User: How can a small binder grip a surface where nonpolar patches lie among charged side chains and exposed backbone groups? My target is a bacterial MOSC domain protein, and I start from a 74-residue minibinder.

Target: MPQVARLTVYPIKSLDGIPLSEVRLTAGGTLEGDRRYALVDAEGKRVNGKRHAAVHRLRARFDPQLGQVQLWGDGKAAQFDLQQQRDALQTWLSDWFGFPVQLLEEPLRGFPDDPYADGPTLISTATLETVAGWFPNLTLEAVRQRFRMNIELSDCSAFWEDRLFARADQGVRFRIGEVELLGLNPCARCVVPSRDPLSGEAYPGFQKHFVAQRQKTLPPWAEASRFDHFYRLGINTWIPRTETGKHLRVGDPVEILGVEPLSLYPELSRIPG

Starting binder: MKAKLNQEQFEKMLDLIEEYYKKNNPDVELDEDYVKELFKKVMPDADDDFIDELYEHQSDQVDSMAEEFKDIYR

This is the structural model for those sequences.
């Protein structure tokens, strides 16, 4: 039976995350602290690893209460209180990036990558190990950092989590400990996984090799109609707002409850592919 | 359903974008007209309305492809 091996939140979107032993669900259907902050330039455009490779050279470390951040990269370092020293933090980041940067905050919903499938993302350790094996010289830890998932499962085979989606008009209802979730679709990936998590350096041919290997290894339980192409890894989820205030914990068991039509969830009026 | 690339078209787009950045300045972004030209090469039977729809839904994916080769050929 699969269980939660790791929980990770990324308090400032695109920057390093922090592992937690447990995390509360917000009224916005998210993990508390996950992508609570985002960085934008003077035009309001996101500052992220996709658009700015320099983001990969910036390290962030948070305290467990998510009130303080240590930042360092390119021989510069600083520490800031996220509530009390926001102006100083923005000035330091602007200096580091070489252009004006502002810190935005959304306390409940955060800044999810997918505004419709806005629950935590999920993968298994066995899947990450398998992907690491596709690429010479990539370690499990490097792959983990490249793919930036929230929930990592143990005690299951590679791609077990591909059970957590069905046809496009359906979701897979499942439970983690006391929390009920809906699995929606395999996550389409961007350029970020192709870059070294510490230097930002490209792994040559990453996307082409990834899709070839993913196609060869697609498990028989994965709904094939969700793979028009194979640059997909991990699972997008959605958490019913009735689950607000519950906790996810390392060690929680995972149980599939069944397949349901998405029409039962009017809050999901539109699900991007 | 959204207009999307299948696996063969995805791989061909990667090849075409790589060929572009082997020959051109990696600081140059692929503009909308050029991306639509590439879509027509991988989907020669698609009409202009489908190509427009494909661009609306897949331009972020194409940007991710381009970013990989801009990194490599820089």
């Amino acid at each position: 039976m699969p269980q939660v091996a790791r929980l990770t939140v990324y308090p400032i979107k695109s920057l390093d995350g922090i592992p937690l032993s447990e995390v509360r669900l917000t009224a916005g259907g998210t993990l508390e602290g996950d992508r609570r902050y985002a960085l934008v330039d003077a035009e309001g455009k996101r500052v992220n690893g996709k658009r700015h490779a320099a983001v990969h050279r910036l390290r962030a470390r948070f305290d467990p209460q998510l009130g303080q951040v240590q930042l360092w990269g390119d021989g510069k370092a600083a520490q800031f209180d996220l509530q009390q020293q926001r102006d100083a933090l923005q000035t330091w980041l602007s200096d580091w990036f070489g252009f004006p940067v502002q810190l935005l905050e959304e306390p409940l919903r955060g800044f999810p990558d997918d505004p419709y499938a806005d629950g935590p993302t999920l993968i298994s350790t066995a899947t990450l190990e398998t992907v690491a094996g596709w690429f010479p010289n990539l370690t499990l830890e490097a792959v983990r950092q490249r793919f930036r998932m929230n929930i990592e499962l143990s005690d299951c085979s590679a791609f077990w989590e591909d059970r957590l989606f069905a046809r496009a008009d359906q979701g897979v209802r499942f439970r983690i400990g006391e929390v009920e979730l809906l699995g929606l679709n395999p996550c389409a990936r961007c350029v970020v996984p192709s870059r070294d998590p510490l230097s930002g350096e490209a792994y040559p041919g990453f996307q082409k090799h990834f899709v070839a290997q993913r196609q060869k290894t697609l498990p028989p339980w994965a709904e094939a109609s969700r793979f028009d192409h194979f640059y997909r890894l991990g699972i997008n989820t959605w958490i019913p707002r009735t689950e607000t205030g519950k906790h996810l914990r390392v060690g929680d068991p995972v149980e599939i409850l069944g397949v349901e039509p998405l029409s039962l969830y009017p809050e999901l009026s539109r699900i991007p592919g | 359903m959204k207009a999307k690339l299948n696996q063969e078209q995805f791989e061909k787009m990667l090849d075409l974008i790589e060929e572009y950045y082997k020959k051109n300045n990696p600081d140059v972004e692929l503009d909308e007209d050029y991306v639509k030209e590439l879509f027509k090469k991988v989907m020669p039977d698609a009409d202009d309305d489908f190509i427009d729809e494909l661009y609306e839904h897949q331009s972020d994916q194409v940007d991710s492809m381009a970013e990989e080769f801009k990194d490599i050929y820089r």

Reply: It has to cover the nonpolar patches while giving partners to the polar groups it shields from water. At the start, binder helix 1 lies against the target helix bearing Q207, K208 and V211, while binder helix 3 reaches target residues from R189 to Q207. All structures and binding outcomes here are computed rather than measured. Each step alters the working design, meaning the best one so far.

User: What does D71Y do in binder helix 3?

Reply: Predicted binding is essentially unchanged, so D71 stays. Tyrosine trades the salt bridge to target R195 for packing and hydrogen bonds with R195 and target A53, while binder I72 leaves target P204. The gains and losses may cancel.

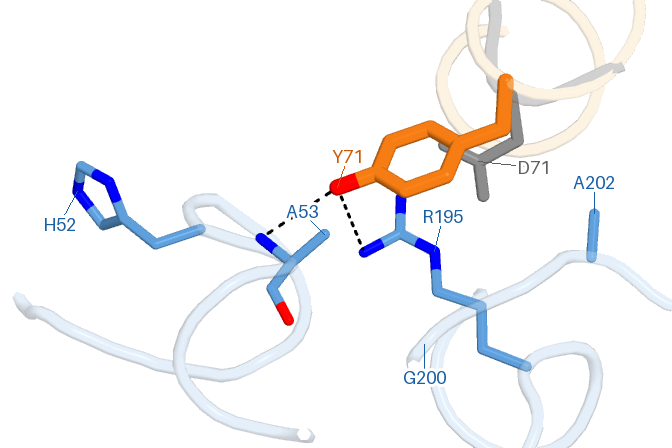
D71Y near target H52, A53, R195 and A202, with the old side chain gray, the new one orange and target residues blue. Only one of the repeated predictions is pictured each time, with dashes for its possible hydrogen bonds; a bond that most other predictions lack is treated as absent in the text.

User: What about L5F/E67Q?

Reply: The pair comes out ahead in the prediction and enters the working design. Binder loop residue 5 only grazes target D228 and H229, before and after. In helix 3, Q67 keeps the contact with target V191 but gives up the salt bridge to R195. The contacts do not explain the gain, and this step cannot credit either change alone.

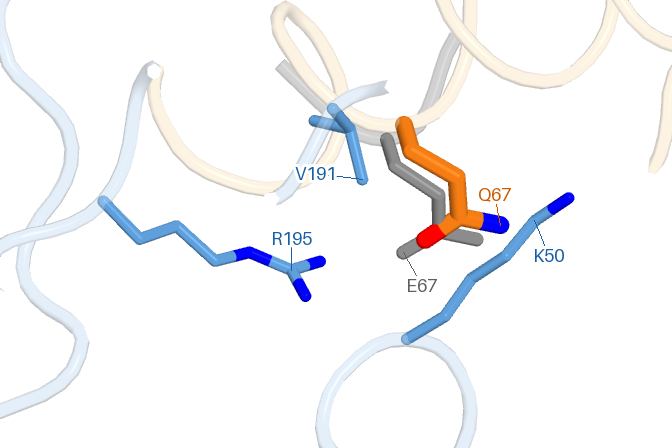
E67Q beside target K50, V191 and R195.

User: And M65N in helix 3?

Reply: It is predicted to destabilize the complex greatly, so M65 remains. Both side chains merely brush target Q207, but the backbone of neighboring binder S64 loses its hydrogen bond to Q207. Methionine may support the binder's own fold, which the short, polar, helix-disfavoring asparagine would do poorly.

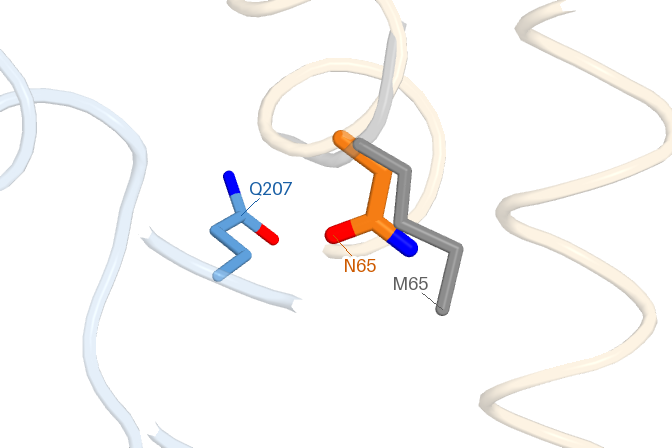
M65N beside target Q207.

User: How does L14F fare in helix 1?

Reply: The modelled interface improves, and F14 is carried forward. Like leucine, it rests against target Q207 and K208, perhaps covering their carbon chains better with its broad ring. Binder S64 gains a hydrogen bond to Q207, although binder Q7 and F10 lose some packing.

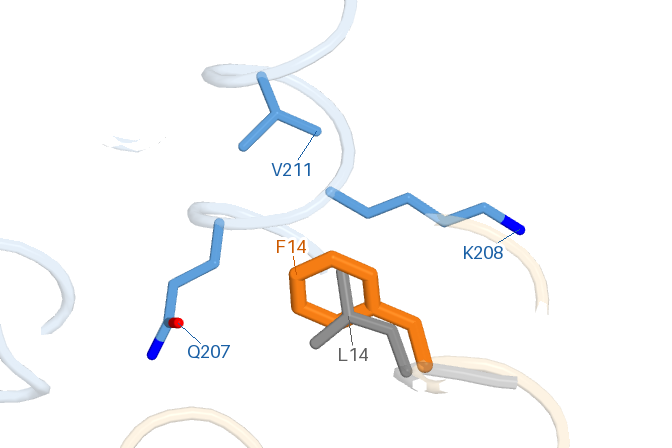
L14F with target Q207, K208 and V211.

User: What happens with K4L, in the loop before helix 1?

Reply: Predicted binding is sharply reduced, and K4 stays. Lysine lies against target D228, which leucine hardly reaches, and binder Q7 loses a hydrogen bond to the backbone of target V211. A positive charge probably suits this acidic neighbor better.

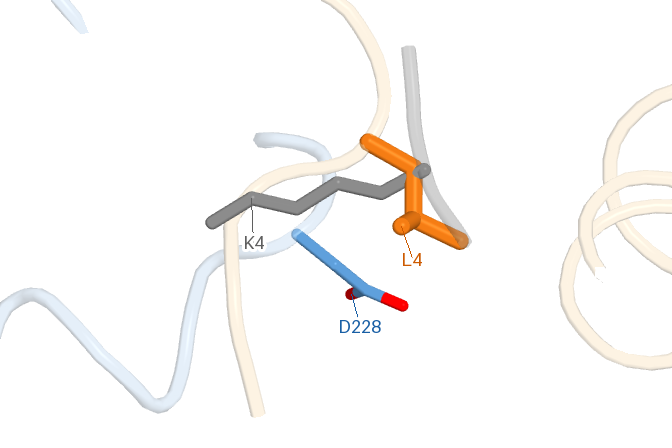
K4L beside target D228.

User: And F14M?

Reply: It underperforms badly in silico, so F14 is retained. Methionine still meets target Q207 and K208, but binder Q7 and Q61 lose their hydrogen bonds to the backbone of target V211 and R189, respectively. A flexible chain may seat the binder less firmly than a rigid ring.

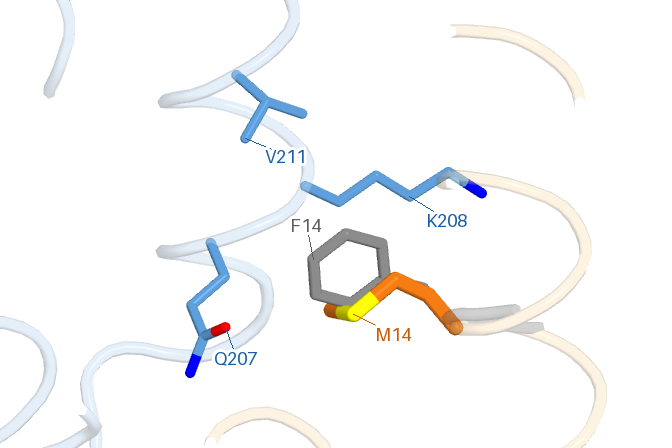
F14M with target Q207, K208 and V211.

User: What does S64H do in helix 3?

Reply: The modelled interface deteriorates, and S64 stays. Serine sits against target C190 and hydrogen-bonds to Q207 and the backbone of V191. Histidine keeps the C190 contact and the bond from its own backbone to Q207, but loses the side-chain bonds. Binder Q61 also loses its bond to target R189. The small hydroxyl seems to fit where a ring does not.

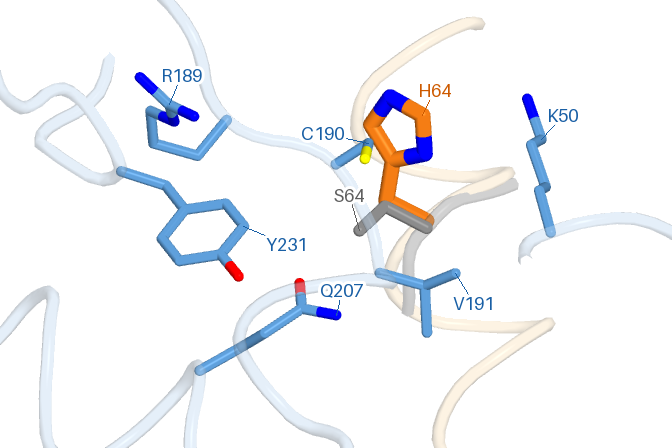
S64H among target R189, C190, V191, Q207 and Y231.

User: How about S64M/E68S?

Reply: This pair falls far behind in the prediction and is dropped. The binder cannot be placed reliably, so its new contacts are unknown. Methionine lacks the hydroxyl of S64, and serine may be too short to replace the bonds from E68 to the backbone of target F206 and Q207. Either change could be responsible.

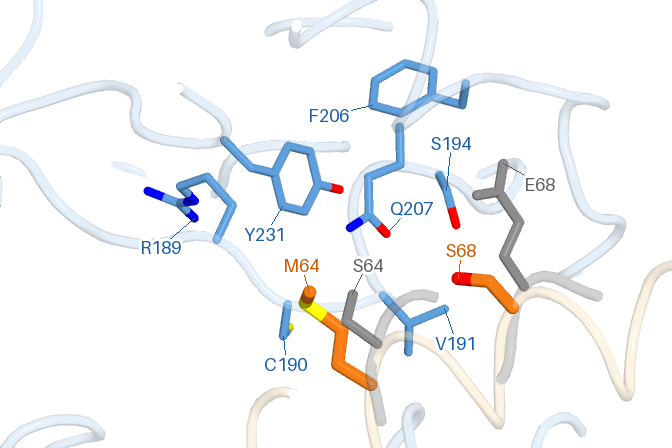
S64M/E68S with target C190, V191, S194, F206 and Q207.

User: What about E11L in helix 1?

Reply: Predicted binding is improved, and L11 joins the working design. Glutamate only skims target K208, V211 and A212, whereas leucine settles against K208. Binder Q7 gains contacts with target Q215 and F230, though binder K4 slips off D228. Lysine has a long nonpolar stem beneath its charge, which plausibly makes leucine a good partner.

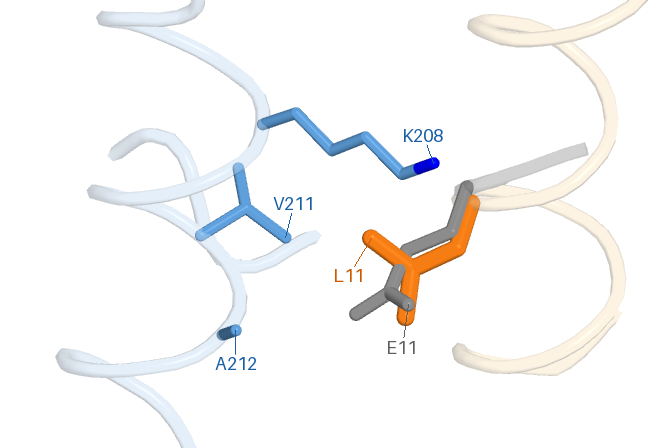
E11L with target K208, V211 and A212.

User: And F5L, restoring the original loop residue?

Reply: It is predicted to stabilize the complex and is kept. Phenylalanine has no lasting target contact, and leucine only brushes target D228. Elsewhere, binder K4 regains D228 and binder L11 and F14 both reach target V211, while Q7 leaves target F230. The benefit therefore looks indirect.

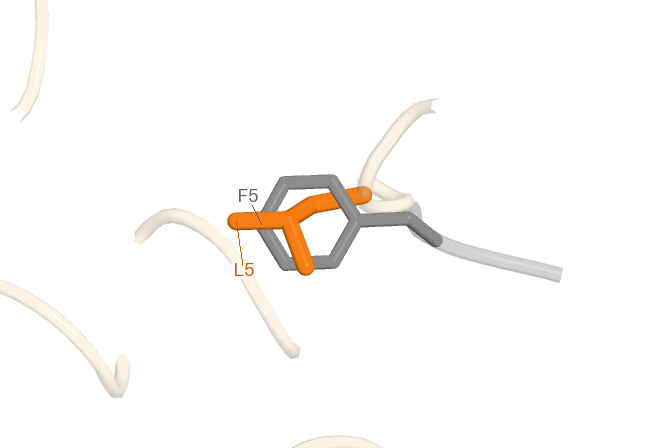
F5L, with no target residue near enough to be drawn.

User: What does D71E do?

Reply: The prediction is about level, so D71 remains. Glutamate loses the salt bridge to target R195 and only skirts G200 and A202. Binder E68 gains a hydrogen bond to target Q207 but leaves S194. Together with D71Y, this suggests the salt bridge is dispensable.

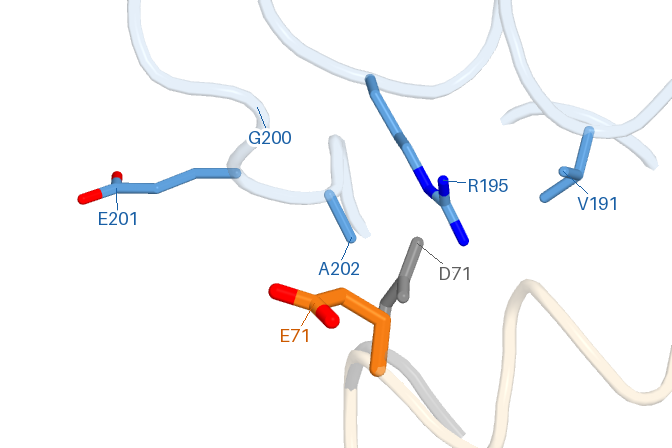
D71E near target V191, R195, G200 and A202.

User: How does S64T/M65S fare?

Reply: The modelled interface deteriorates severely, and neither change is kept. Threonine adds contact with target Y231 but, despite its hydroxyl, loses serine's side-chain bonds to V191 and Q207. S65, like methionine, scarcely meets the target. New contacts from binder E68 evidently do not compensate. Both positions are sensitive in earlier steps, so the loss cannot be pinned on one.

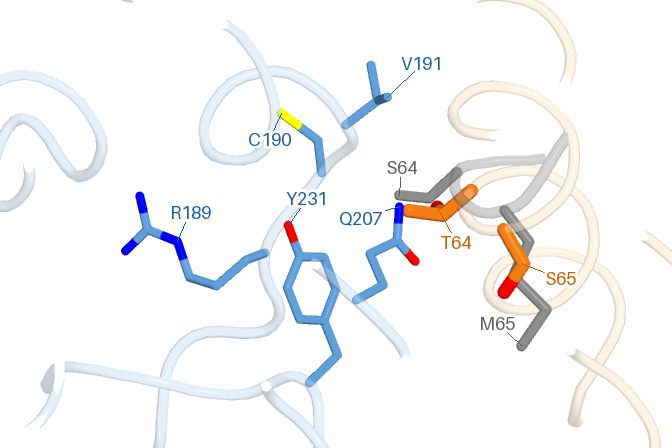
S64T/M65S with target C190, V191, Q207 and Y231.

User: And D63E in helix 3?

Reply: Predicted binding is effectively unchanged, and D63 stays. Aspartate has only a glancing contact with target K50, and glutamate has no persistent one. Binder I72 picks up target P204 without evident benefit. Position 63 appears peripheral.

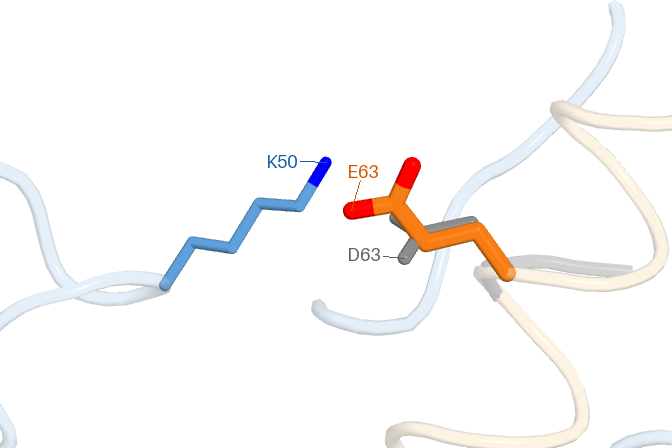
D63E beside target K50.

User: What happens with F14L, now that L11 is present?

Reply: It comes out far behind in the prediction, so F14 stays. Leucine keeps target Q207 and K208 but no longer reaches V211. Binder L11 loses target K208 and binder S64 loses its side-chain bond to Q207, although Q7 gains contacts. As with methionine, the result suggests that hydrophobicity alone cannot replace the ring's size and shape.

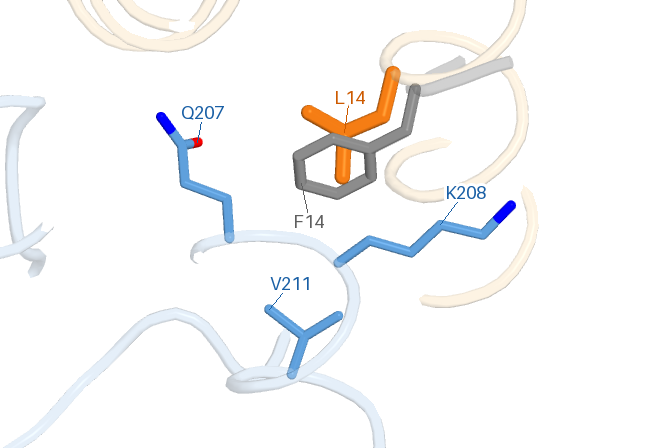
F14L with target Q207, K208 and V211.

User: What about Q7V in helix 1?

Reply: It performs about equally in silico, and Q7 is retained. Glutamine hydrogen-bonds to target Q215 and the backbone of V211. Valine instead nestles against Q215 and F230, while binder L11 gains target A212. Nonpolar contact apparently makes up for the lost bonds.

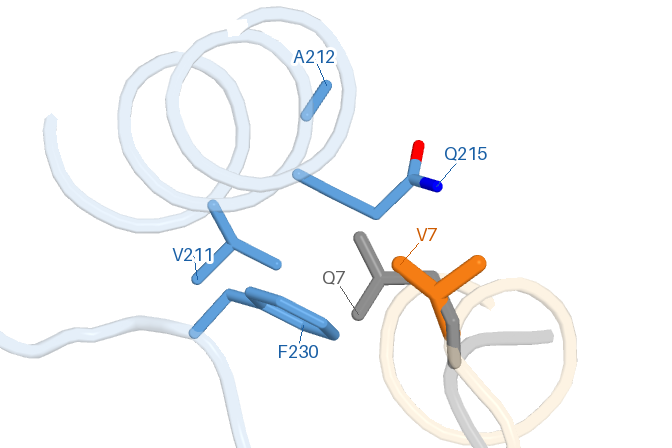
Q7V with target V211, A212, Q215 and F230.

User: And F14N/S64K?

Reply: Predicted binding is greatly reduced, and the pair is discarded. No dependable bound arrangement emerges, so there are no new contacts to compare. Asparagine removes the ring that covers target Q207, K208 and V211, while lysine puts a long, charged chain where serine bonds to V191 and Q207. Both may hurt, but their shares are unknown.

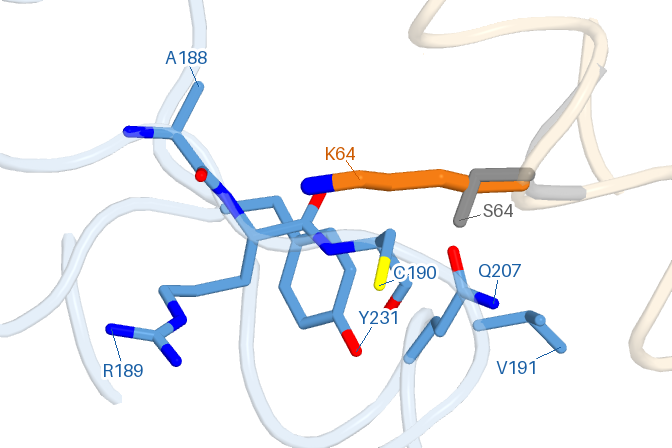
S64K laid onto the working design's pose, with target R189, C190, V191, Q207 and Y231.

User: Which design is best overall?

Reply: It is the working design reached with F5L, which is far ahead of the start in the prediction. Its net changes are E11L/L14F/E67Q, and its interface is modelled with confidence.

Final binder: MKAKLNQEQFLKMFDLIEEYYKKNNPDVELDEDYVKELFKKVMPDADDDFIDELYEHQSDQVDSMAQEFKDIYR

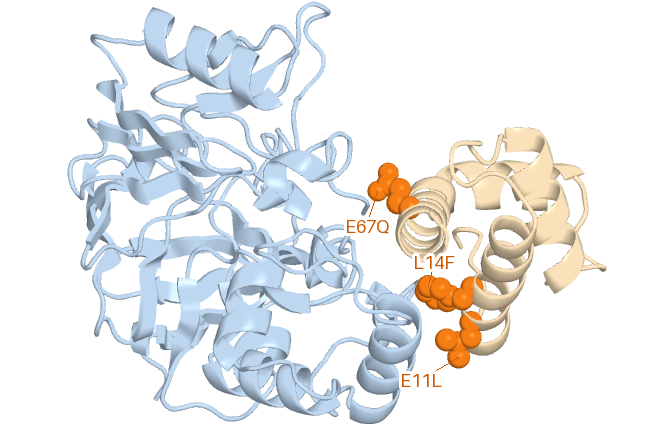
The whole final complex, with the target pale blue, the binder pale orange and side chains that differ from the start as orange spheres.

User: What does this target want from a binder?

Reply: On binder helix 1, the predictions favor a nonpolar face over target Q207, K208 and V211, with an aromatic ring at 14 and leucine at 11. Binder F10 extends that face toward target H229 and D15 pairs with target K208, though neither is varied here.

On helix 3, they favor a small serine at 64, hydrogen-bonded to target V191 and Q207. Binder Q61 and E68 also bond to the target backbone, and Q67 rests on V191, but no step isolates their contributions. Binder positions 7, 63 and 71 tolerate the replacements tried.

The predictions argue against leucine or methionine at 14 and bulkier residues at 64. They also favor keeping lysine at 4, beside target D228, and keeping methionine at 65 over a short polar residue, even though it hardly meets the target.